Q: The target is UPF0311 protein F9K19_16330, from Alphaproteobacteria.

Target sequence: MTPHLELVATLSVEIDQPYVVGEIGTGLREMIPIRGGRVGGPLISGRVLPGGADWCLTRADGGIEIWARYTIETHDGVLVSVLNPGVARQDGSGDFVGRTTPQFEVAPGPYAWLREHVFVGTLKTNAAGTDVALSFFRVD

Starting nanobody, numbered sequentially along the chain: DVQLQESGGGLVQAGGSLRLSCAASGSLLSLKQVGWWRQAPGKEREFVARIYPGEFIILADSVKGRFTISIDSAENTLALQMNRLKPEDTAVYYCFAYDKGSYWGQGTQVTVSS

The two are predicted to dock like this:
Amino acid sequence: MTPHLELVATLSVEIDQPYVVGEIGTGLREMIPIRGGRVGGPLISGRVLPGGADWCLTRADGGIEIWARYTIETHDGVLVSVLNPGVARQDGSGDFVGRTTPQFEVAPGPYAWLREHVFVGTLKTNAAGTDVALSFFRVD
Amino acid sequence: DVQLQESGGGLVQAGGSLRLSCAASGSLLSLKQVGWWRQAPGKEREFVARIYPGEFIILADSVKGRFTISIDSAENTLALQMNRLKPEDTAVYYCFAYDKGSYWGQGTQVTVSS
């Protein structure tokens, strides 16, 4: 059986200057604060709340391990907690491009289906390094 | 806005050495990352080496043990020392800087003959 992807949401996540922890034995640790953002449908729309971050790790081979934690507030007021781990690399244009496996936590209600599916995501930074464009897909 | 200019490319026999240099219009030590990428004909640009100034250095696996990257703070230049060169190192080498965006030099050709 071949899996299919259904678009759940597109996101524009606003990021701040990273805090650099430094080399921790397995790579360079940074914490990249998230200031907020927007979430466009079709299945979830709303905003990204401030207070999250990406605790990324840059490996010696140049690959990046993403570990982003943040909260979405849907347009109808539901809070969805997001853990978005993945991998990324800087491409030859200098942009960061990645693939992720977002995980969601939500109370019972209209978004409870988020607990019953597997999701994948795509990630790309803008040229200025100020925003991250993401798309989340449900695996069907 | 960072302007970058490479020099030091050329033709060298396999097993030989070459030193690339990159001059920058602003302080290299103030940038988030600086480094070298390369592009062989018909291929995508690939990572070679980078410095996070004040933190540490990352080298691509294919060049570890053969290439060394450094900043000369007095001259404000980024260097790539390339030893034990192989024909597969043949490429245009680009100086690269990142600080809220990417900045690229024009490139310098390195050709390694067998």

A: All structures and outcomes here are computed, with each effect coming from a comparison of predicted interfaces rather than from a measurement.

Q: The first mutant changes I to T at position 57 and K to R at position 100. How does it fare?

A: It is a better predicted binder than the starting design, and both edits are carried forward. Position 57, in CDR2, makes no lasting contact with the target as either residue. In CDR3, K100 only grazes the target's loop residues Q17, A127 and A128, whereas R100 packs against Q17. Arginine keeps the positive charge and adds a broad, flat end that can lie along a polar side chain. That may explain the gain, but neither edit is tested alone, so the credit cannot be assigned.

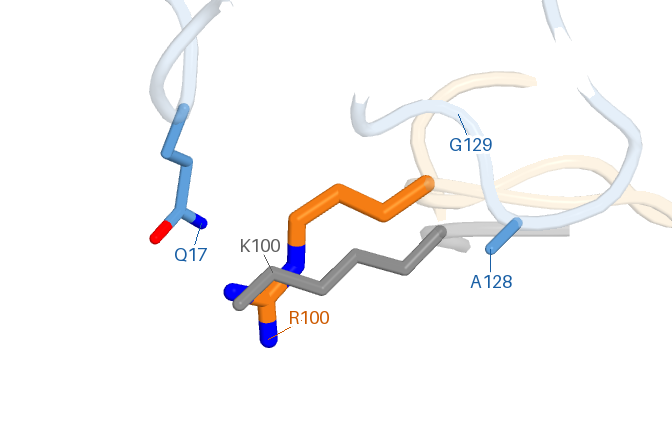
K to R at position 100 is shown near the target's Q17, A128 and G129, with the old side chain gray, the new one orange and target residues blue. The close-ups each come from a single predicted structure, whose polar contacts are dashed; only those that persist from model to model count as bonds in the text.

Q: What does Y to V at position 52 do?

A: Predicted binding is far weaker, so Y52 stays. This CDR2 tyrosine rests against L28 and T58 on the target's strands, and with valine the nanobody has no reliable predicted placement. Valine is hydrophobic but short, and may not reach far enough to cover that patch.

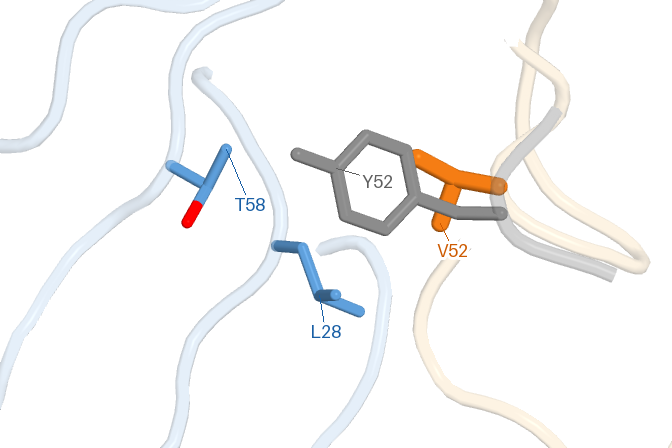
Y to V at position 52 is shown with the target's L28 and T58.

Q: What about Y to N at position 98 together with G to W at position 101?

A: This mutant is a much poorer predicted binder, and neither edit is kept. Both positions are in CDR3, where Y98 packs against the target's F96 and G101 skims the target loop from A127 to G129. The mutant has no trustworthy pose from which to read new contacts. Asparagine gives up an aromatic surface and tryptophan adds bulk beside a loop, so either or both could be responsible.

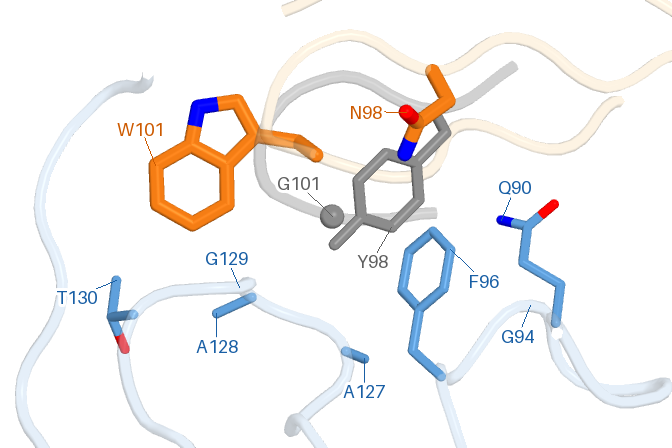
Y to N at position 98 and G to W at position 101 are shown with the target's Q90, G94, F96 and A127 to T130.

Q: How does S to V at position 102 compare with the best design so far?

A: Predicted binding is much weaker, and serine is retained. S102, in CDR3, forms a hydrogen bond with the backbone of the target's G94, while the valine mutant finds no convincing position on the target. Valine has no hydroxyl and is branched, so it plausibly removes a polar link and crowds the spot as well.

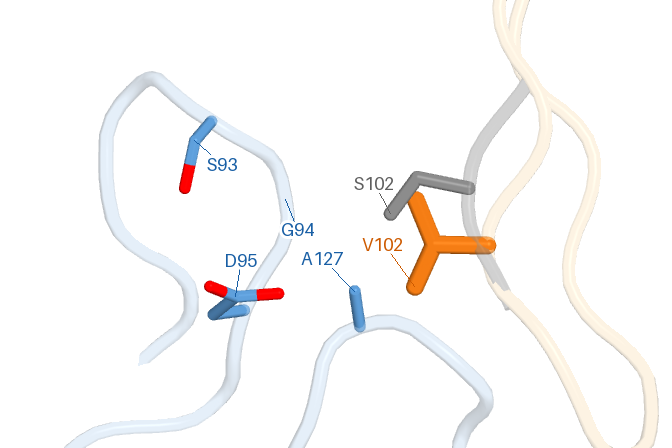
S to V at position 102 is shown with the target's S93, G94, D95 and A127.

Q: What happens with Q to E at position 33?

A: The result is a far poorer predicted binder, and the edit is dropped. Q33, in CDR1, hydrogen-bonds to the target's Q90, but with glutamate the placement of the nanobody becomes uncertain. The two side chains are almost the same size, which points to chemistry: a neutral amide that can donate and accept hydrogen bonds becomes a charged acceptor that is costly to shield from water.

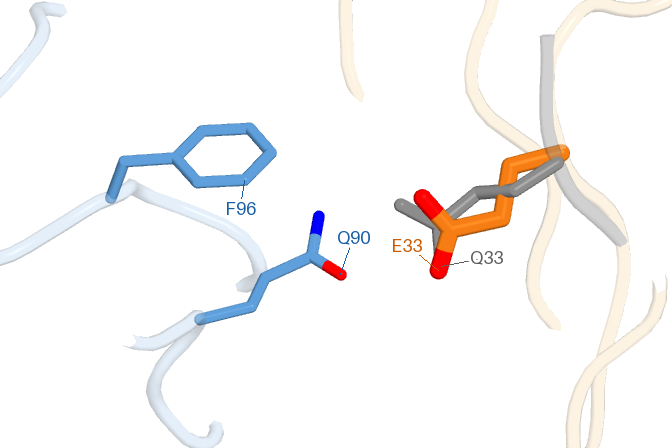
Q to E at position 33, laid onto the earlier design's pose, is shown with the target's Q90 and F96.

Q: And G to W at position 101 on its own?

A: Predicted binding is far weaker, so glycine remains. The light touch of G101 on the target's A127, A128 and G129 gives way to a complex with no dependable pose. There may be no room for a large ring there, or CDR3 may need a backbone shape that glycine allows. This edit is enough to account for the double mutant's loss, which leaves the effect of asparagine at position 98 unknown.

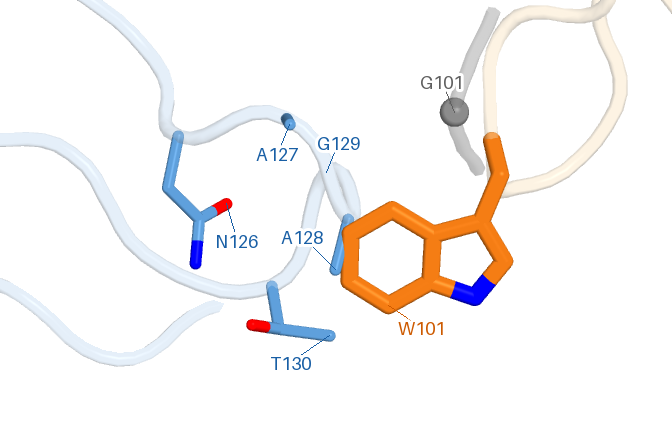
G to W at position 101, laid onto the earlier design's pose, is shown with the target's N126 to T130.

Q: What comes of P to A at position 53?

A: Predicted binding is stronger, and this mutant becomes the best design so far. P53, in CDR2, has no consistent contact with the target, while A53 brushes the target's V20. Elsewhere, the binder's K32 now packs against the target's P18, and the binder's F56 against the target's R59. The binder's E55 loses both its hydrogen bond to the backbone of the target's E23 and its packing on the target's L28. Since the contacts shift at several places, removing the rigid proline ring may help mainly by letting CDR2 settle differently.

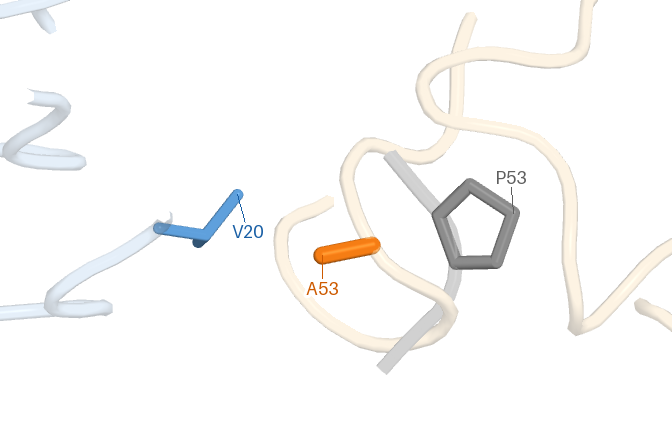
P to A at position 53 is shown with the target's V20.

Q: With A53 in place, what does Q to E at position 33 do?

A: It gives a poorer predicted binder than the best design so far, though the loss is smaller than before, and Q33 stays. This time E33 keeps the hydrogen bond to the target's Q90. The binder's A53 gains packing on the target's V20, while the binder's F56 comes away from the target's R59. The hydrogen bond alone is evidently not enough, and a negative charge at this spot is a plausible liability in both backgrounds.

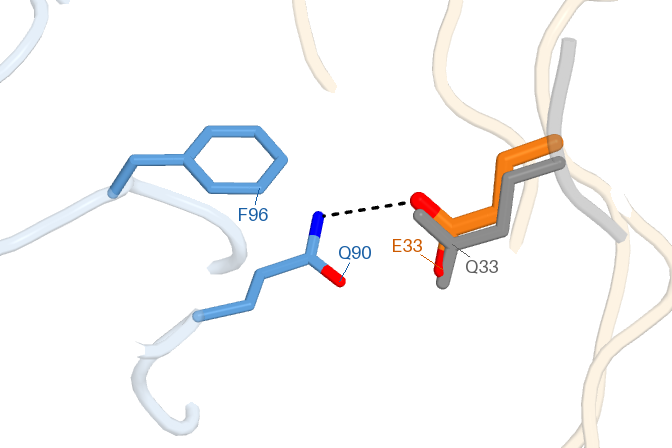
Q to E at position 33 is shown with the target's Q90 and F96.

Q: How does Y to I at position 52 turn out?

A: The mutant is a better predicted binder, and I52 is carried forward. Isoleucine packs against the target's L28 and T58, as tyrosine does. Alongside it, the binder's A53 sits more firmly on the target's V20, although framework residue R45 loses its packing on the target's G92. The patch therefore does not need an aromatic ring. Isoleucine is one carbon longer than valine and may have just enough reach, but valine was tried with proline at position 53, so the comparison is imperfect.

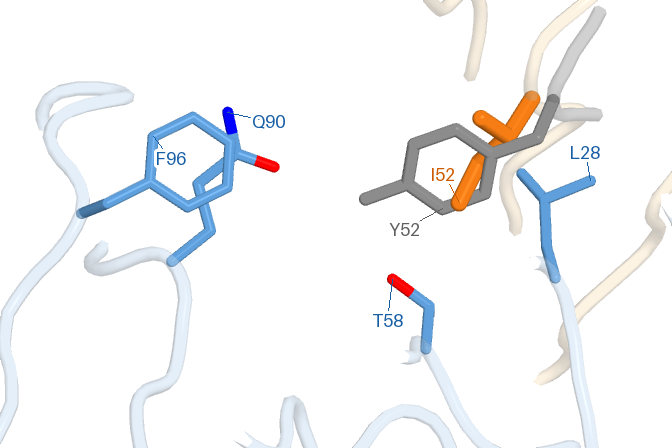
Y to I at position 52 is shown with the target's L28, T58, Q90 and F96.

Q: What is the effect of Y to I at position 98?

A: Predicted binding is much weaker, and tyrosine is kept. Y98 lies against the target's F96, whereas I98 contacts the target's A127 and A128 instead. The binder's own F96 also loses its packing on the target's Q90, and the binder's G101 loses a backbone-to-backbone hydrogen bond with the target's A128. Hydrophobicity alone seems insufficient here. The tyrosine ring probably both reaches the target's phenylalanine and helps hold the rest of CDR3 in position.

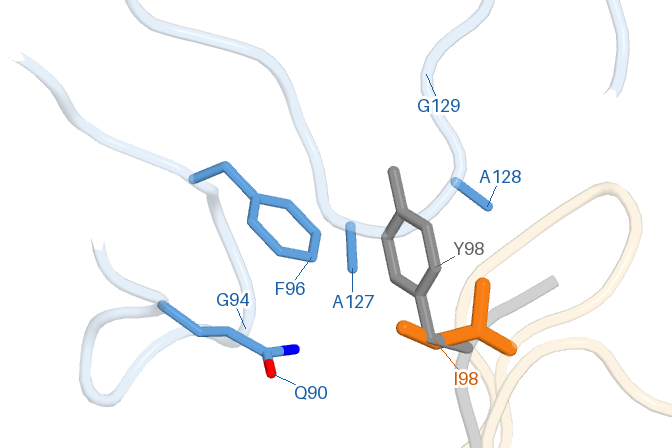
Y to I at position 98 is shown with the target's Q90, G94, F96 and A127 to G129.

Q: What about D to N at position 99?

A: Predicted binding is about the same, and the edit is not adopted. Aspartate and asparagine at this CDR3 position both make only glancing contact with the target's Q17, so the charge appears to matter little.

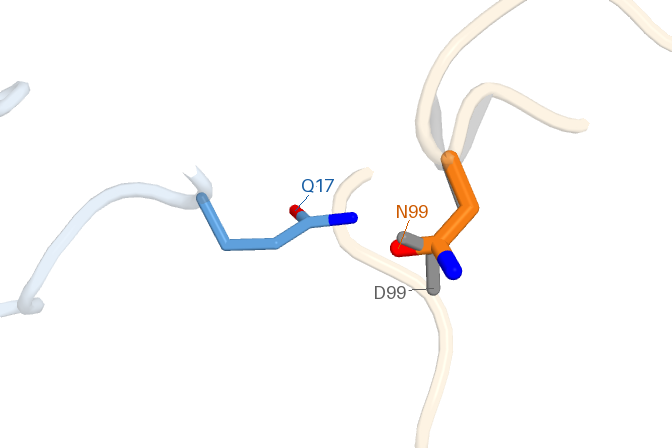
D to N at position 99 is shown with the target's Q17.

Q: Where does F to A at position 56 leave the design?

A: It becomes a far poorer predicted binder, so F56 stays. This CDR2 ring spreads across the target's E23, G27, L28, T58, R59 and A60, and alanine retains only the contact with L28. A broad nonpolar side chain can cover the carbon-rich parts of even charged residues, and a methyl group presumably leaves most of that surface bare.

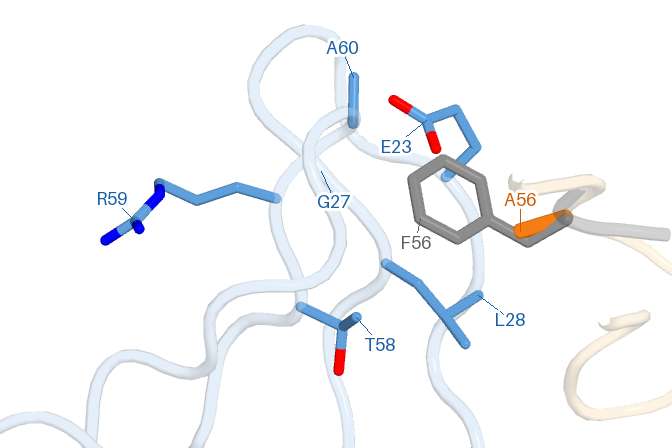
F to A at position 56 is shown with the target's E23, G27, L28, T58, R59 and A60.

Q: What does K to H at position 32 bring?

A: Predicted binding is stronger, making this the best design so far. In CDR1, K32 packs against the target's P18, but no longer forms the salt bridge with the target's E30 seen in the starting design. H32 keeps the P18 contact and hydrogen-bonds to E30. The compact, polar ring may serve both neighbors better than a flexible lysine does. The binder's R50 also gains a hydrogen bond to the target's Q90. Against that, the binder's F56 loses contact with the target's A60, and the binder's G101 loses its backbone hydrogen bond with the target's A128.

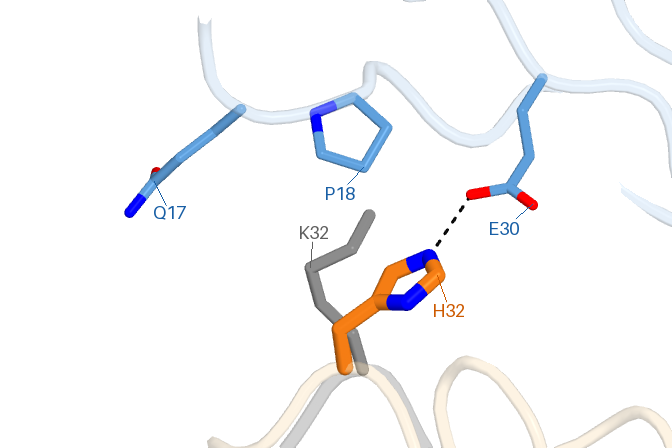
K to H at position 32 is shown with the target's Q17, P18 and E30.

Q: With H32 in place, how does D to N at position 99 fare?

A: The mutant is neither a better nor a poorer predicted binder to any clear degree, and D99 remains. Either side chain again just grazes the target's Q17, consistent with a tolerant position at the rim of the interface.

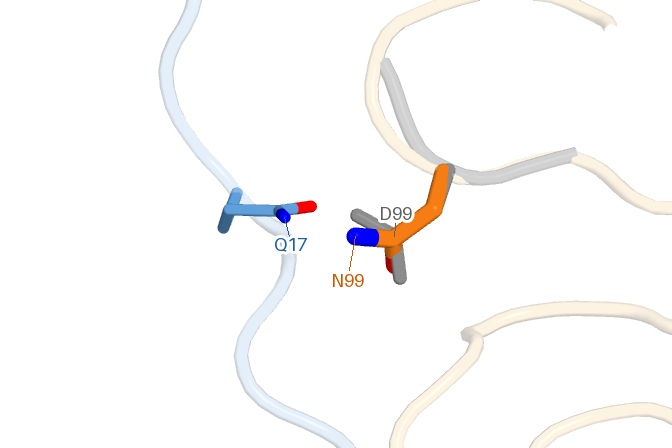
D to N at position 99 is shown with the target's Q17.

Q: And L to I at the binder's position 28?

A: Predicted binding is essentially unchanged, and leucine stays. Neither side chain at this CDR1 position keeps up a contact with the target, so the swap has little to act on.

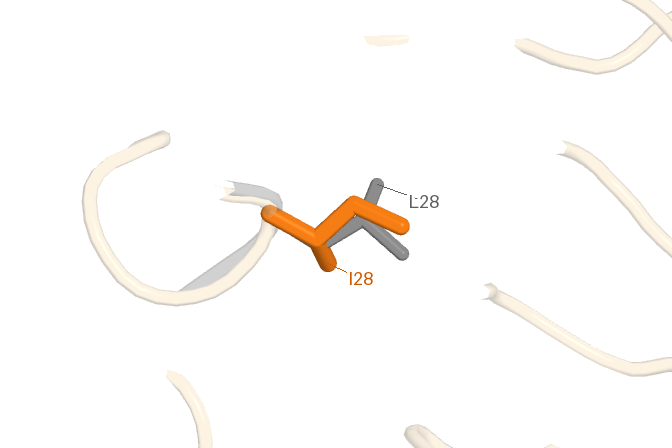
L to I at the binder's position 28 is shown, with no target residue close enough to be drawn.

Q: Which design is best overall?

A: It is the one carrying K to H at position 32, Y to I at position 52, P to A at position 53, I to T at position 57 and K to R at position 100. It is a far better predicted binder than the starting design, and its interface is modelled with confidence.

Final sequence: DVQLQESGGGLVQAGGSLRLSCAASGSLLSLHQVGWWRQAPGKEREFVARIIAGEFTILADSVKGRFTISIDSAENTLALQMNRLKPEDTAVYYCFAYDRGSYWGQGTQVTVSS

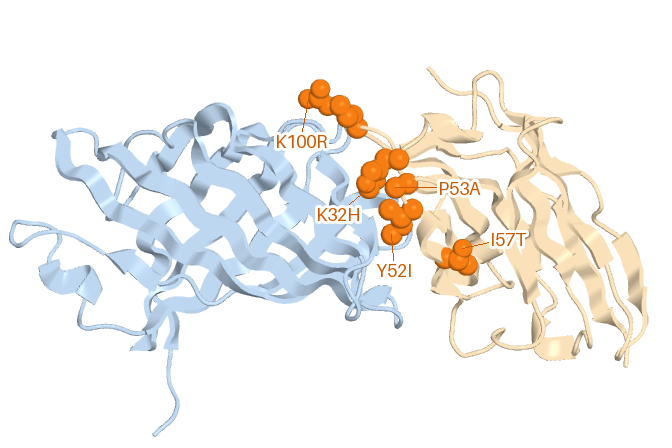
The whole final complex is shown with the target pale blue, the binder pale orange and the side chains that differ from the start as orange spheres.

Q: What does this target want from a binder?

A: The predictions favor an aromatic ring at binder position 56, spread over the target surface around L28, T58 and R59, and another at position 98, against the target's F96. In CDR2 they also favor isoleucine at position 52, on the target's L28, and alanine over proline at position 53, by the target's V20.

Among polar contacts, they favor histidine at position 32 for the target's P18 and E30, and neutral glutamine at position 33 for the target's Q90. Arginine at position 100 ends up against the target's Q17 and in a salt bridge with its D16, although that edit is never isolated. The binder's W37, R45, R50, F96 and W104 line the target stretch from Q90 to G94, but are not varied.

The predictions disfavor shrinking position 52 to valine or position 56 to alanine, replacing the ring at 98 with isoleucine, and placing a negative charge at 33. They also favor leaving glycine at 101 and serine at 102, where tryptophan and valine, respectively, make predicted binding far weaker. Conservative swaps at binder positions 28 and 99 make little predicted difference.